Nanobody variants against a peptidyl-prolyl cis-trans isomerase

A methionine on a target loop stood out at this site, surrounded by side chains from the nanobody's CDR1, CDR3 and framework. The target was a peptidyl-prolyl cis-trans isomerase, an enzyme that speeds rotation about the peptide bond preceding proline. None of these binders was made or assayed; all structures and binding effects were computed.

Target sequence: MAEKLTFTLDTGDGEHKDVVIKLRPDLAPGHVERITELAKEGFYDGVVFHRVIPGFMAQGGDPTGTGMGGSDKPDLKAEFNSEPHTRGTCSMARTQVPDSANSQFFICFDDAEFLDGQYTVWGQVEEGMEHVDALPKGEPPAQPGKIVKATIA

Starting nanobody: EVQLVESGGGLVKPGGSLRLSCAASGFTISDYVMAWFRQAPGKEREFVSAIFRSGITLYADSVKGRFTISRDNAKNSLYLQMNSLRAEDTAVYYCAAQRSPPVGISKVYWGQGTLVTVSS

Predicted structure:
């Protein structure tokens, strides 16, 4: 049973820094399974954070780096839950259709309560949030930060 | 109504060039991320190139140095200049458009595609 996801980030300085995320299968079992499967397959390795908005969130999980892509796996059913969106919350991106999450996710920089109950929270950053803070900003950033490697423990 | 119409595909020999066009209507392309994707027979659709609202461009590694994306805001059109074409570039090429959402993922609009065949 996987408990932790580690993103080794490169924020543009050439140094690799770990972000440790506690997985929440109690909140979102299908989403945790998807995230775990993609991480083990190396799907997130090399994927940039293509949309990073100061004071709000950092979004990634699209290997094209455009925001238009995802995995070849079926879209997920929504697992909306009562966990609030706060600093370090890991939640799943989707379209206006609730059952449209696939591989894109976001990590909140700060409270984002307007998302509560409307997005699937699947994890929480436990260590290394300062490395998420250091991700280059922009939509997209001029030199995006990236996941060097995603690992499960 | 959002519409994207690709043109400019055709048969070309290896080493040749083609220029694809995508005429957009129903929205202003400068407000959108615009992209080219392609799909070869029996393969998954893959990313080729994008131009963001800021003008930043992005290219798949397989096409860097050979393909150039551009847009003409006055004509509301997206272009892909393809040089040094190879057999592996054979595919149906699709124009795509996405508006940045306030949160999450906006709908991606797709064109119908234009076929590029690179063959001796």
């Amino acid at each position: 049973m996987a408990e932790k996801l580690t993103f080794t980030l490169d924020t543009g300085d050439g140094e690799h820094k770990d972000v440790v995320i506690k997985l929440r299968p109690d909140l979102a079992p299908g989403h945790v399974e998807r995230i775990t499967e993609l991480a083990k397959e190396g799907f997130y390795d090399g994927v940039v954070f293509h949309r990073v908005i100061p004071g709000f969130m950092a979004q990634g999980g699209d290997p094209t780096g455009t925001g238009m892509g995802g995995s070849d796996k079926p879209d997920l059913k929504a697992e909306f839950n009562s966990e609030p969106h706060t600093r370090g919350t890991c939640s799943m991106a989707r379209t206006q259709v609730p059952d449209s999450a696939n591989s894109q996710f976001f990590i909140c920089f700060d409270d984002a309560e307007f998302l509560d109950g409307q997005y699937t929270v699947w994890g929480q950053v436990e260590e290394g949030m300062e490395h998420v803070d250091a991700l280059p900003k922009g939509e997209p950033p001029a030199q995006p930060g990236k996941i060097v490697k995603a690992t499960i423990a | 109504e959002v519409q994207l119409v690709e043109s400019g595909g055709g048969l070309v020999k290896p080493g040749g060039s083609l220029r694809l066009s995508c005429a957009a209507s129903g929205f202003t392309i400068s407000d959108y991320v615009m992209a080219w994707f392609r799909q070869a027979p029996g393969k998954e659709r893959e990313f080729v190139s994008a131009i963001f609202r800021s003008g930043i461009t992005l290219y798949a590694d397989s096409v860097k140095g050979r393909f150039t994306i551009s847009r003409d805001n006055a004509k509301n059109s997206l272009y892909l200049q393809m040089n040094s074409l190879r057999a592996e570039d054979t595919a149906v090429y699709y124009c795509a458009a996405q508006r940045s959402p306030p949160v999450g993922i906006s709908k991606v609009y797709w064109g119908q595609g234009t076929l590029v065949t690179v063959s001796s």

Numbering ran sequentially along each chain, without an antibody scheme. In the starting model, binder V33, A35, F37, Q98 and V108 gathered around that methionine, target M68. Binder F47, F52, I56 and L58 lay against the target loops carrying T64 to T66 and P140 to A142. The CDR3 stretch from P101 to I105 ran past target R51 and Q59 to R94. This design was the first baseline, and each candidate was built on and compared with the baseline of the moment.

Predicted binding, given F52Y+Q98R, dropped. In the baseline, F52 in CDR2 rested against target T66 and P140, while Q98 in CDR3 touched target M68 and hydrogen-bonded to the backbone of G67. The candidate could not be placed reliably. A long, charged arginine may have fitted poorly beside the methionine, though neither mutation was tried alone.

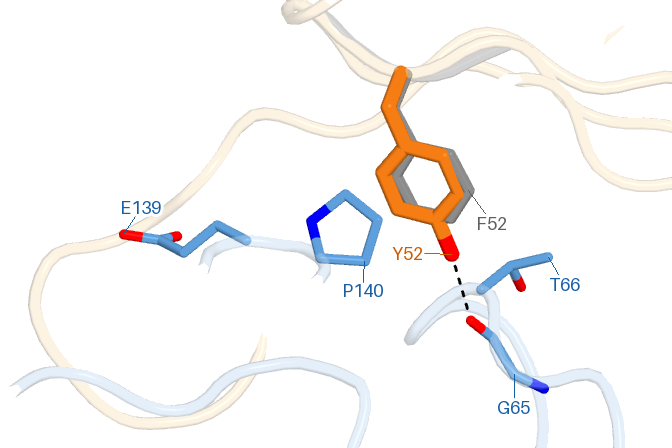
F52Y near target G65, T66, E139 and P140, with the old side chain in gray, the new one in orange and target residues in blue. Only one of the repeated predictions is pictured each time, with dashes for its possible hydrogen bonds; the discussion ignores those that don't recur across predictions.

Introduced into the binder, A35I+L58Y gave a predicted affinity that was badly compromised. A35 in CDR1 had contacted target M68, and L58 in CDR2 had lain against target G65. Both side chains grew, and no dependable complex emerged. Isoleucine plausibly took up room that the methionine needed.

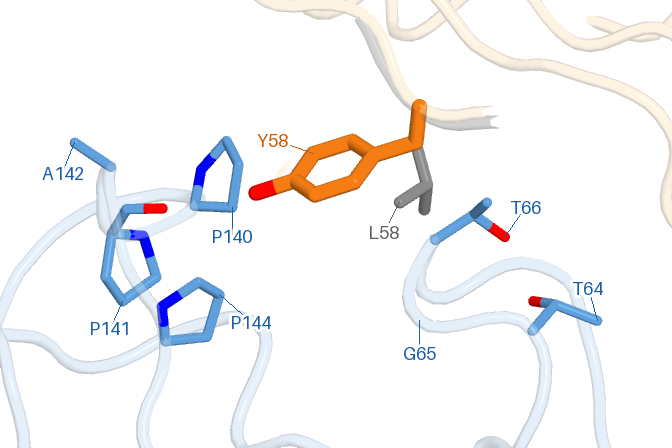
L58Y overlaid on the baseline pose, near target G65, P140 and P144.

When Q98L+S106T was applied, modelled binding went down sharply. Binder S106 in CDR3 had no stable contact to lose, whereas leucine at 98 could not reproduce glutamine's hydrogen bond to target G67. That made Q98L the likelier cause, but the candidate's placement was too uncertain to confirm it.

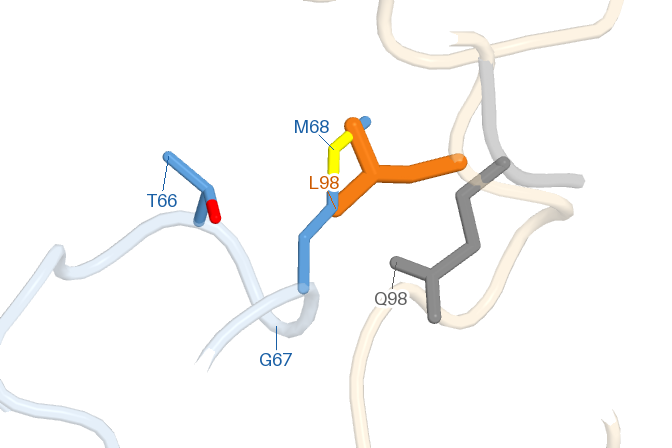
Q98L overlaid on the baseline pose, beside target T66, G67 and M68.

A50Q+P101W greatly lowered the predicted affinity. A50 in CDR2 had only grazed target T66, while P101 in CDR3 had leaned on target R51 and hydrogen-bonded to it through its own backbone. The model found no convincing arrangement afterward. Added bulk at either position, or loss of proline's restraint on the loop, could have been responsible.

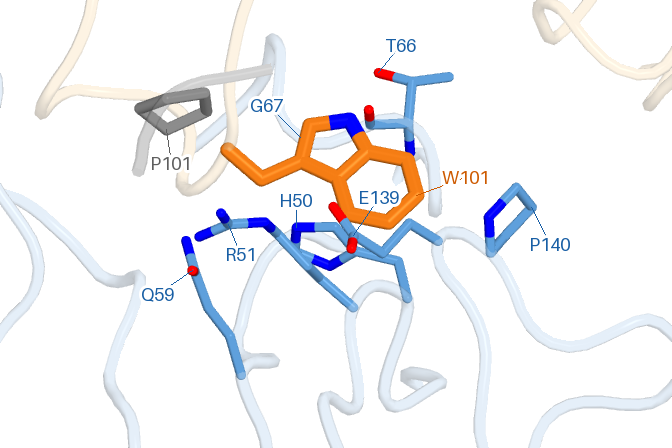
P101W overlaid on the baseline pose, near target R51, Q59 and E139.

Under F52M+P101T, computed affinity moved far downward. The pair removed the aromatic ring lying against target T66 and P140 and the proline ring beside target R51, and the binding geometry became uncertain. Both replacements were more flexible, which suggested a value for rigid shapes here.

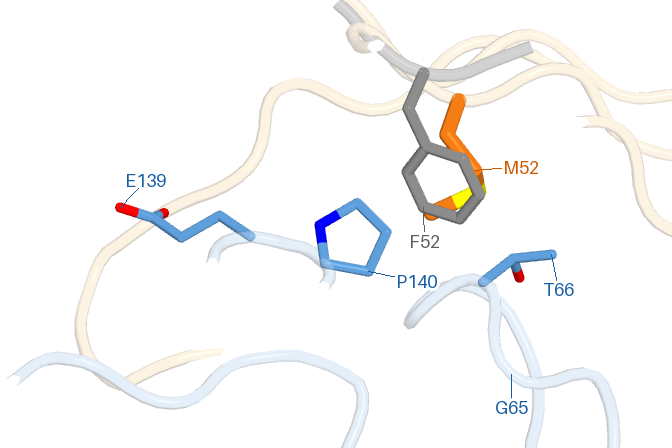
F52M with target G65, T66, E139 and P140.

Predicted binding, given G104Q+I105W, fell. In CDR3, the G104 backbone had hydrogen-bonded to target Q59. Binder I105 had nestled against target A93, R94, T95 and Q104, with a backbone-to-backbone hydrogen bond to R94. No trustworthy pose remained to inspect, but tryptophan may have been too large for that space.

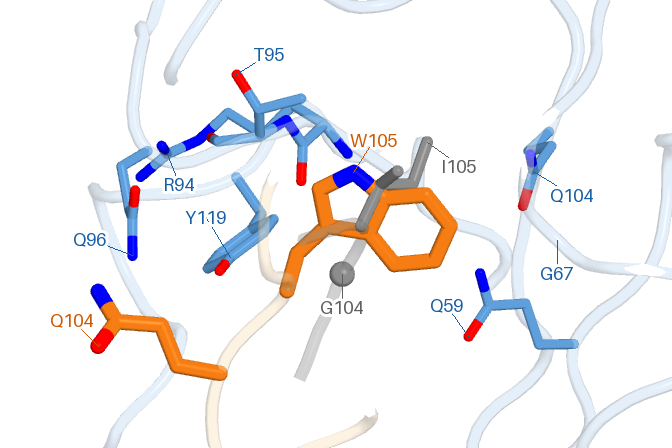
G104Q+I105W near target Q59, R94, T95, Q104 and Y119.

Once introduced, I56D+S100G left the expected affinity severely compromised. I56 in CDR2 had touched target A142, and binder S100 in CDR3 had brushed target E139. The new contacts could not be established. Aspartate may have put charge on a nonpolar patch, and glycine may have loosened the loop. The starting design remained the baseline.

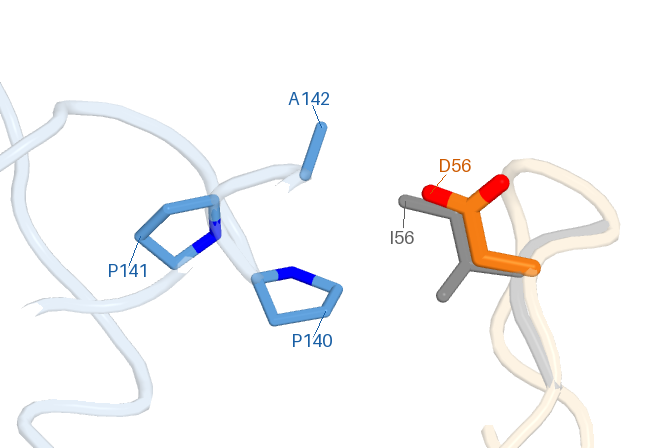
I56D overlaid on the baseline pose, beside target P140, P141 and A142.

When S100P+P102R was applied, predicted binding went up substantially. Binder position 100 exchanged a glancing contact with target E139 for one with R51, and binder R102 kept the backbone hydrogen bond to R51 that proline had made. Nearby, binder V103 shifted from target L115 to F106. These small changes did not explain so large a gain, although relocating the proline may have favored the bound shape of CDR3. This candidate became the baseline.

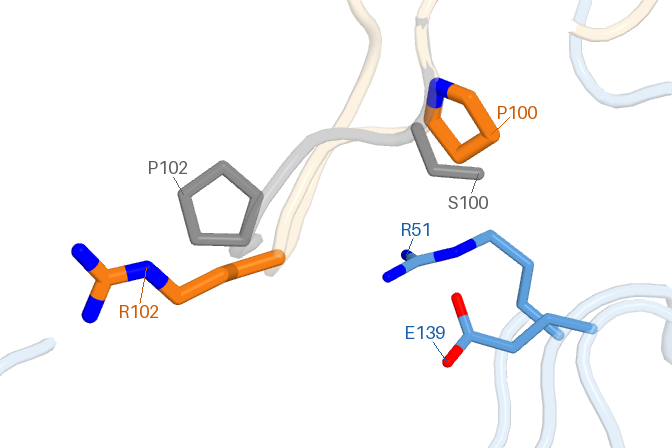
S100P+P102R with target R51 and E139.

A35L+R53M lowered the modelled affinity steeply and was set aside. Binder A35 had sat against target M68, and R53 in CDR2 had formed a salt bridge with target E139, which methionine could not supply. The complex was poorly defined. As with A35I, crowding of the target methionine was a reasonable suspicion, though the lost charge could also have contributed.

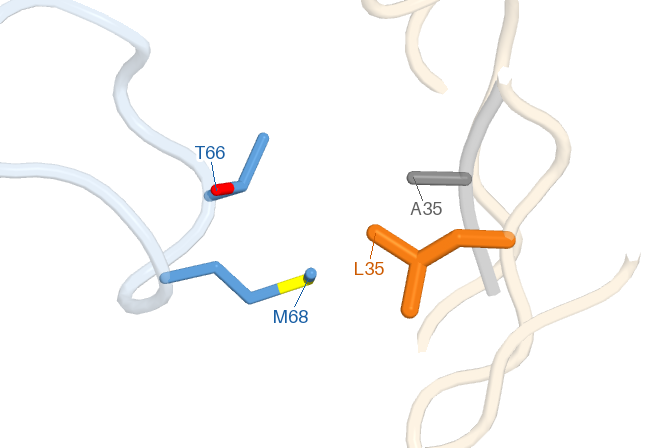
A35L beside target T66 and M68.

Under V33I+K107E, predicted affinity moved upward. I33 in CDR1 stayed against target M68, where its extra carbon may have improved the fit. Position 107 in CDR3 made no lasting contact with either charge. Binder V103 returned from target F106 to L115, and binder R53 lost its salt bridge to E139, so that bridge appeared dispensable. Both mutations were carried forward.

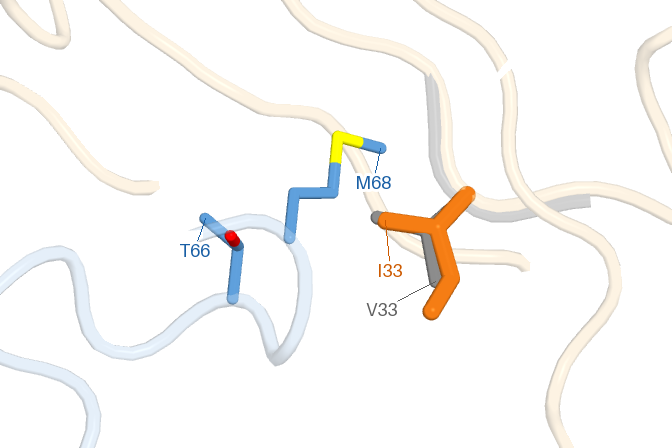
V33I beside target T66 and M68.

Computed binding, given I29V+S106G, rose. Neither position 29 in CDR1 nor 106 in CDR3 held a steady contact before or after, so the interface offered no explanation. An indirect effect on loop shape was possible, since glycine permits backbone angles that serine disfavors. The pair joined the baseline.

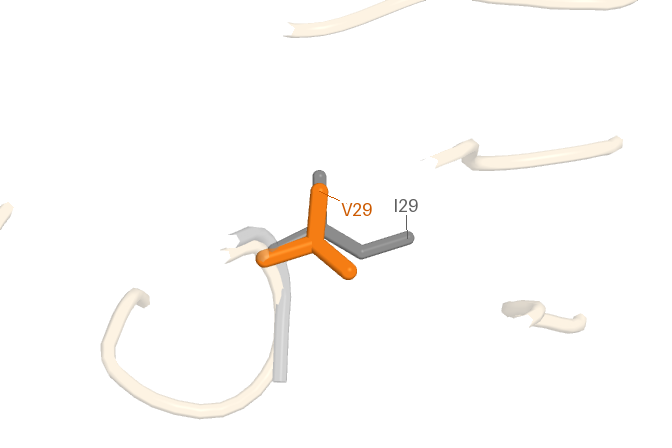
I29V in the binder, with no target residue near enough to be drawn.

Introduced into that baseline, F52Y+I105E gave a predicted affinity that was heavily compromised. Binder Y52 kept target P140, gave up packing against T66 and hydrogen-bonded to the backbone of G65, while binder L58 lost its contact with G65. Binder E105 retained isoleucine's neighbors and the backbone bond to target R94. The cost may have come from partly burying a carboxylate, or from the rearrangement around CDR2.

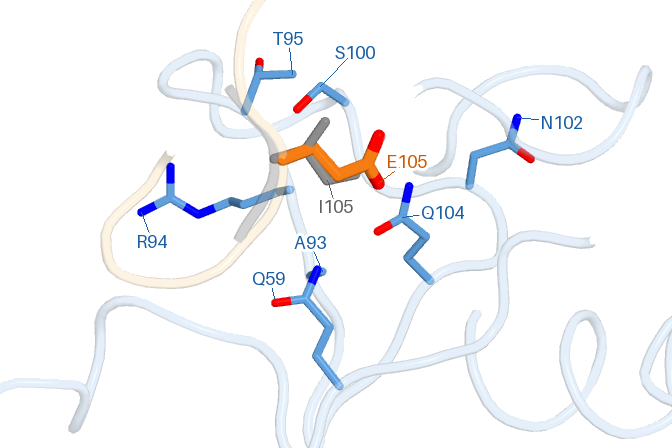
I105E among target A93, R94, T95 and Q104.

When L58F+I105R was applied, expected binding went down a long way. Binder F58 reached target P140 and P144 as well as G65. Binder R105 kept the earlier contacts and added a hydrogen bond to the backbone of target S100. The added contacts did not account for the loss, but stripping water from a charged group at 105 could explain both this result and the glutamate one.

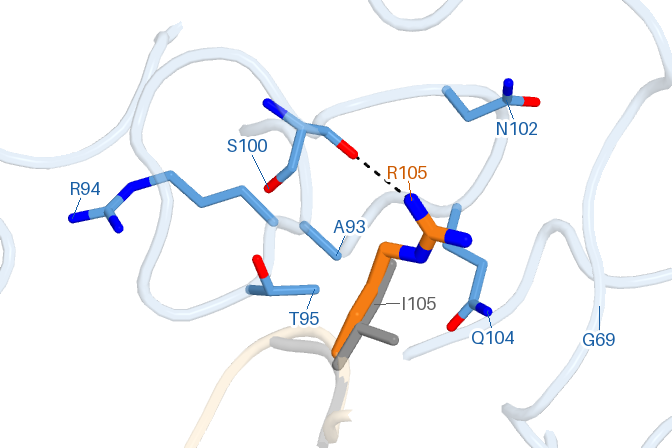
I105R among target A93, R94, T95, S100 and Q104.

V103I+G104M kept the predicted affinity about unchanged. Binder V103 had covered target F56, L115 and Y119, of which I103 retained only Y119. Binder M104 took over that hydrophobic patch, also reaching target M57, A93 and F106, and preserved the backbone bond to Q59. Target R51 gained a backbone hydrogen bond from binder I103 but lost those from P101 and R102. New packing may have offset the disturbed bonding, and the baseline stayed as it was.

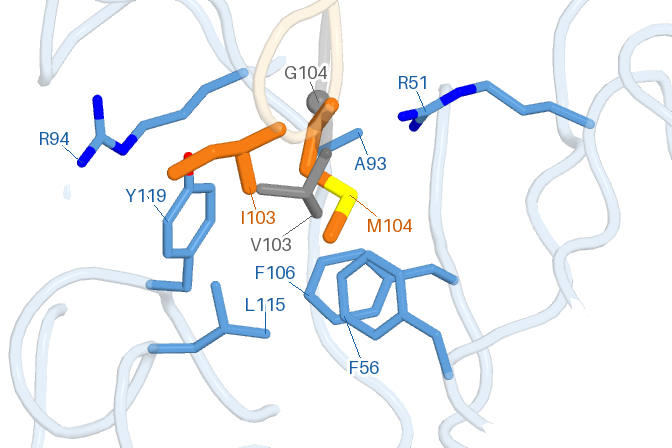
V103I+G104M near target R51, F56, F106, L115 and Y119.

Under Q98F+R102E, modelled affinity moved sharply downward, and no reliable pose was found. Phenylalanine could not make the side-chain hydrogen bond from binder 98 to target G67, echoing the leucine case. Binder R102 had engaged target R51 through its backbone, so the part played by the charge reversal was unclear.

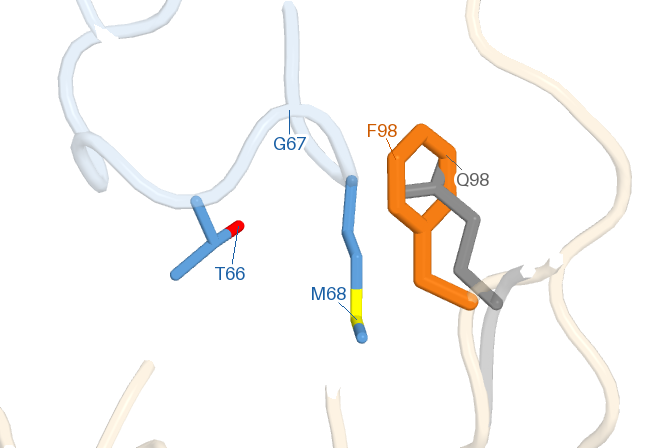
Q98F overlaid on the baseline pose, beside target T66, G67 and M68.

Predicted binding, given I33V+I105P, dropped markedly. The restored binder V33 still touched target M68. Binder P105 lost target T95 and the backbone hydrogen bond to R94, consistent with proline having no amide hydrogen to donate. Elsewhere, binder R102 picked up target F56 and F114, binder V103 reached M57, and binder I56 left A142. The missing bond was a plausible cause, though the pair also undid part of an earlier gain.

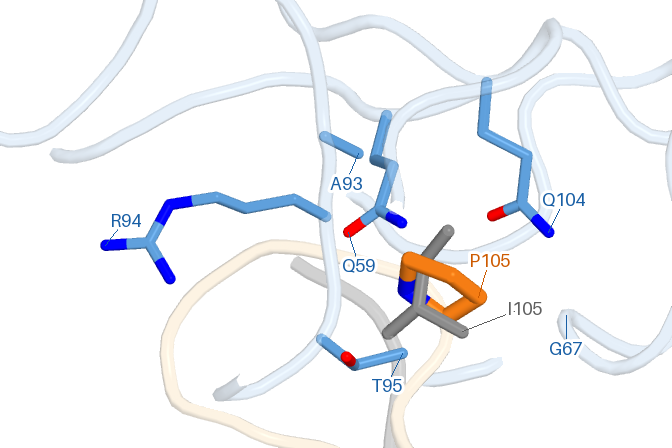
I105P among target A93, R94, T95 and Q104.

Placed in the binder, M34G+V103L gave a reduced computed affinity. Binder L103 met target F56, L115 and Y119 just as valine had, and position 34 in CDR1 still only skimmed target M68. The contacts left the decline unexplained. The methionine at 34 usually points into a nanobody's core, so glycine may have weakened the support for CDR1.

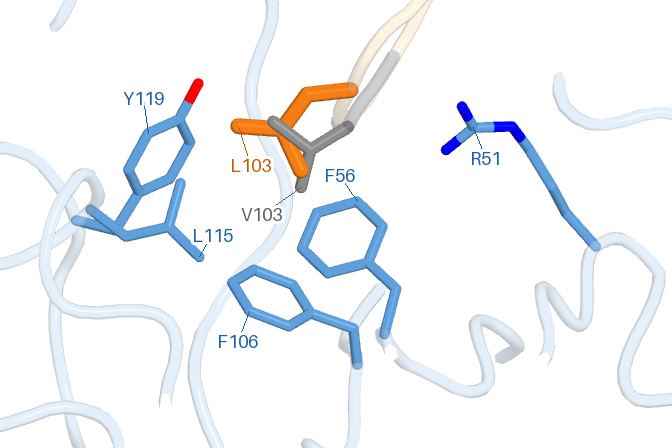
V103L near target F56, F106, L115 and Y119.

When R102Y+V108I was applied, predicted binding stayed roughly flat. Binder Y102 preserved the backbone bond to target R51 and added contact with F114, while I108 in CDR3 lay against target M68 as valine had. Both mutations seemed tolerated, at least together, and neither was kept.

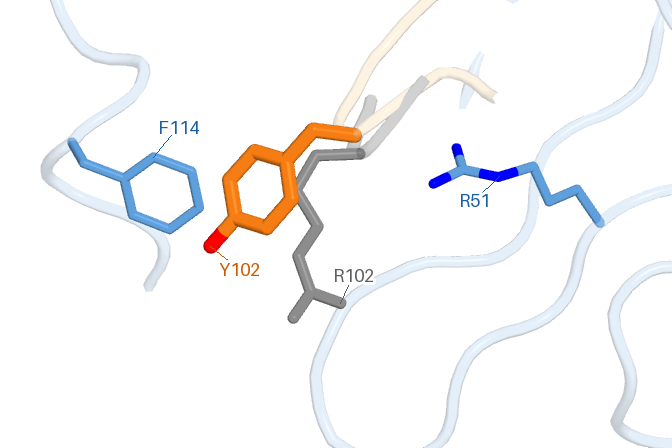
R102Y with target R51 and F114.

The best design overall was the starting nanobody with I29V+V33I+S100P+P102R+S106G+K107E. It was predicted to bind far better than the start, and its interface was modelled with confidence.

Final sequence: EVQLVESGGGLVKPGGSLRLSCAASGFTVSDYIMAWFRQAPGKEREFVSAIFRSGITLYADSVKGRFTISRDNAKNSLYLQMNSLRAEDTAVYYCAAQRPPRVGIGEVYWGQGTLVTVSS

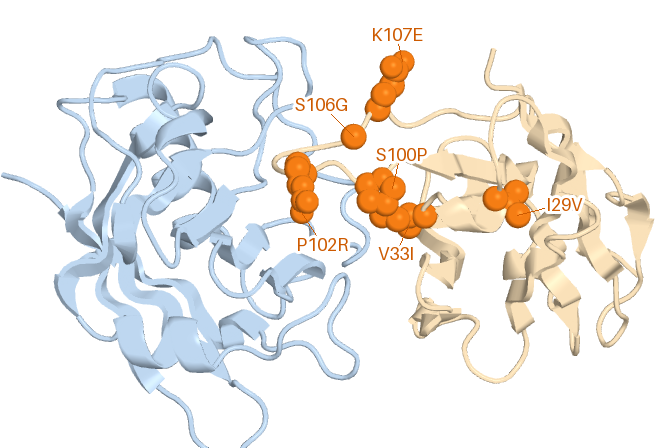
The whole final complex, with the target in pale blue, the binder in pale orange and side chains that differ from the start as orange spheres.

The predictions favored a close, mostly nonpolar enclosure for target M68, built from binder I33, a small A35, F37 and valine or isoleucine at 108, with Q98 hydrogen-bonding to target G67. On the neighboring target loops, the favored design kept aromatic F47 and F52 and aliphatic I56 and L58. Along CDR3, it relied on backbone hydrogen bonds from binder 101 and 102 to target R51, from 104 to Q59, and from 105 to R94. Prolines at 100 and 101, followed by arginine or tyrosine, suited that arrangement. The target patch of F56, L115 and Y119 took hydrophobic cover from binder V103, or about equally from I103 with M104, and isoleucine remained the preferred residue at 105.

The predictions disfavored candidates that enlarged binder A35, replaced F52, Q98 or P101, put aspartate at 56, or placed a charge, tryptophan or proline at 105. Because mutations always came in pairs, these preferences were inferences, firmest where several replacements at one position agreed. Extra contacts alone did not reliably improve predicted binding, and the favored candidates all preserved the CDR3 backbone bonds while changing the residues around them.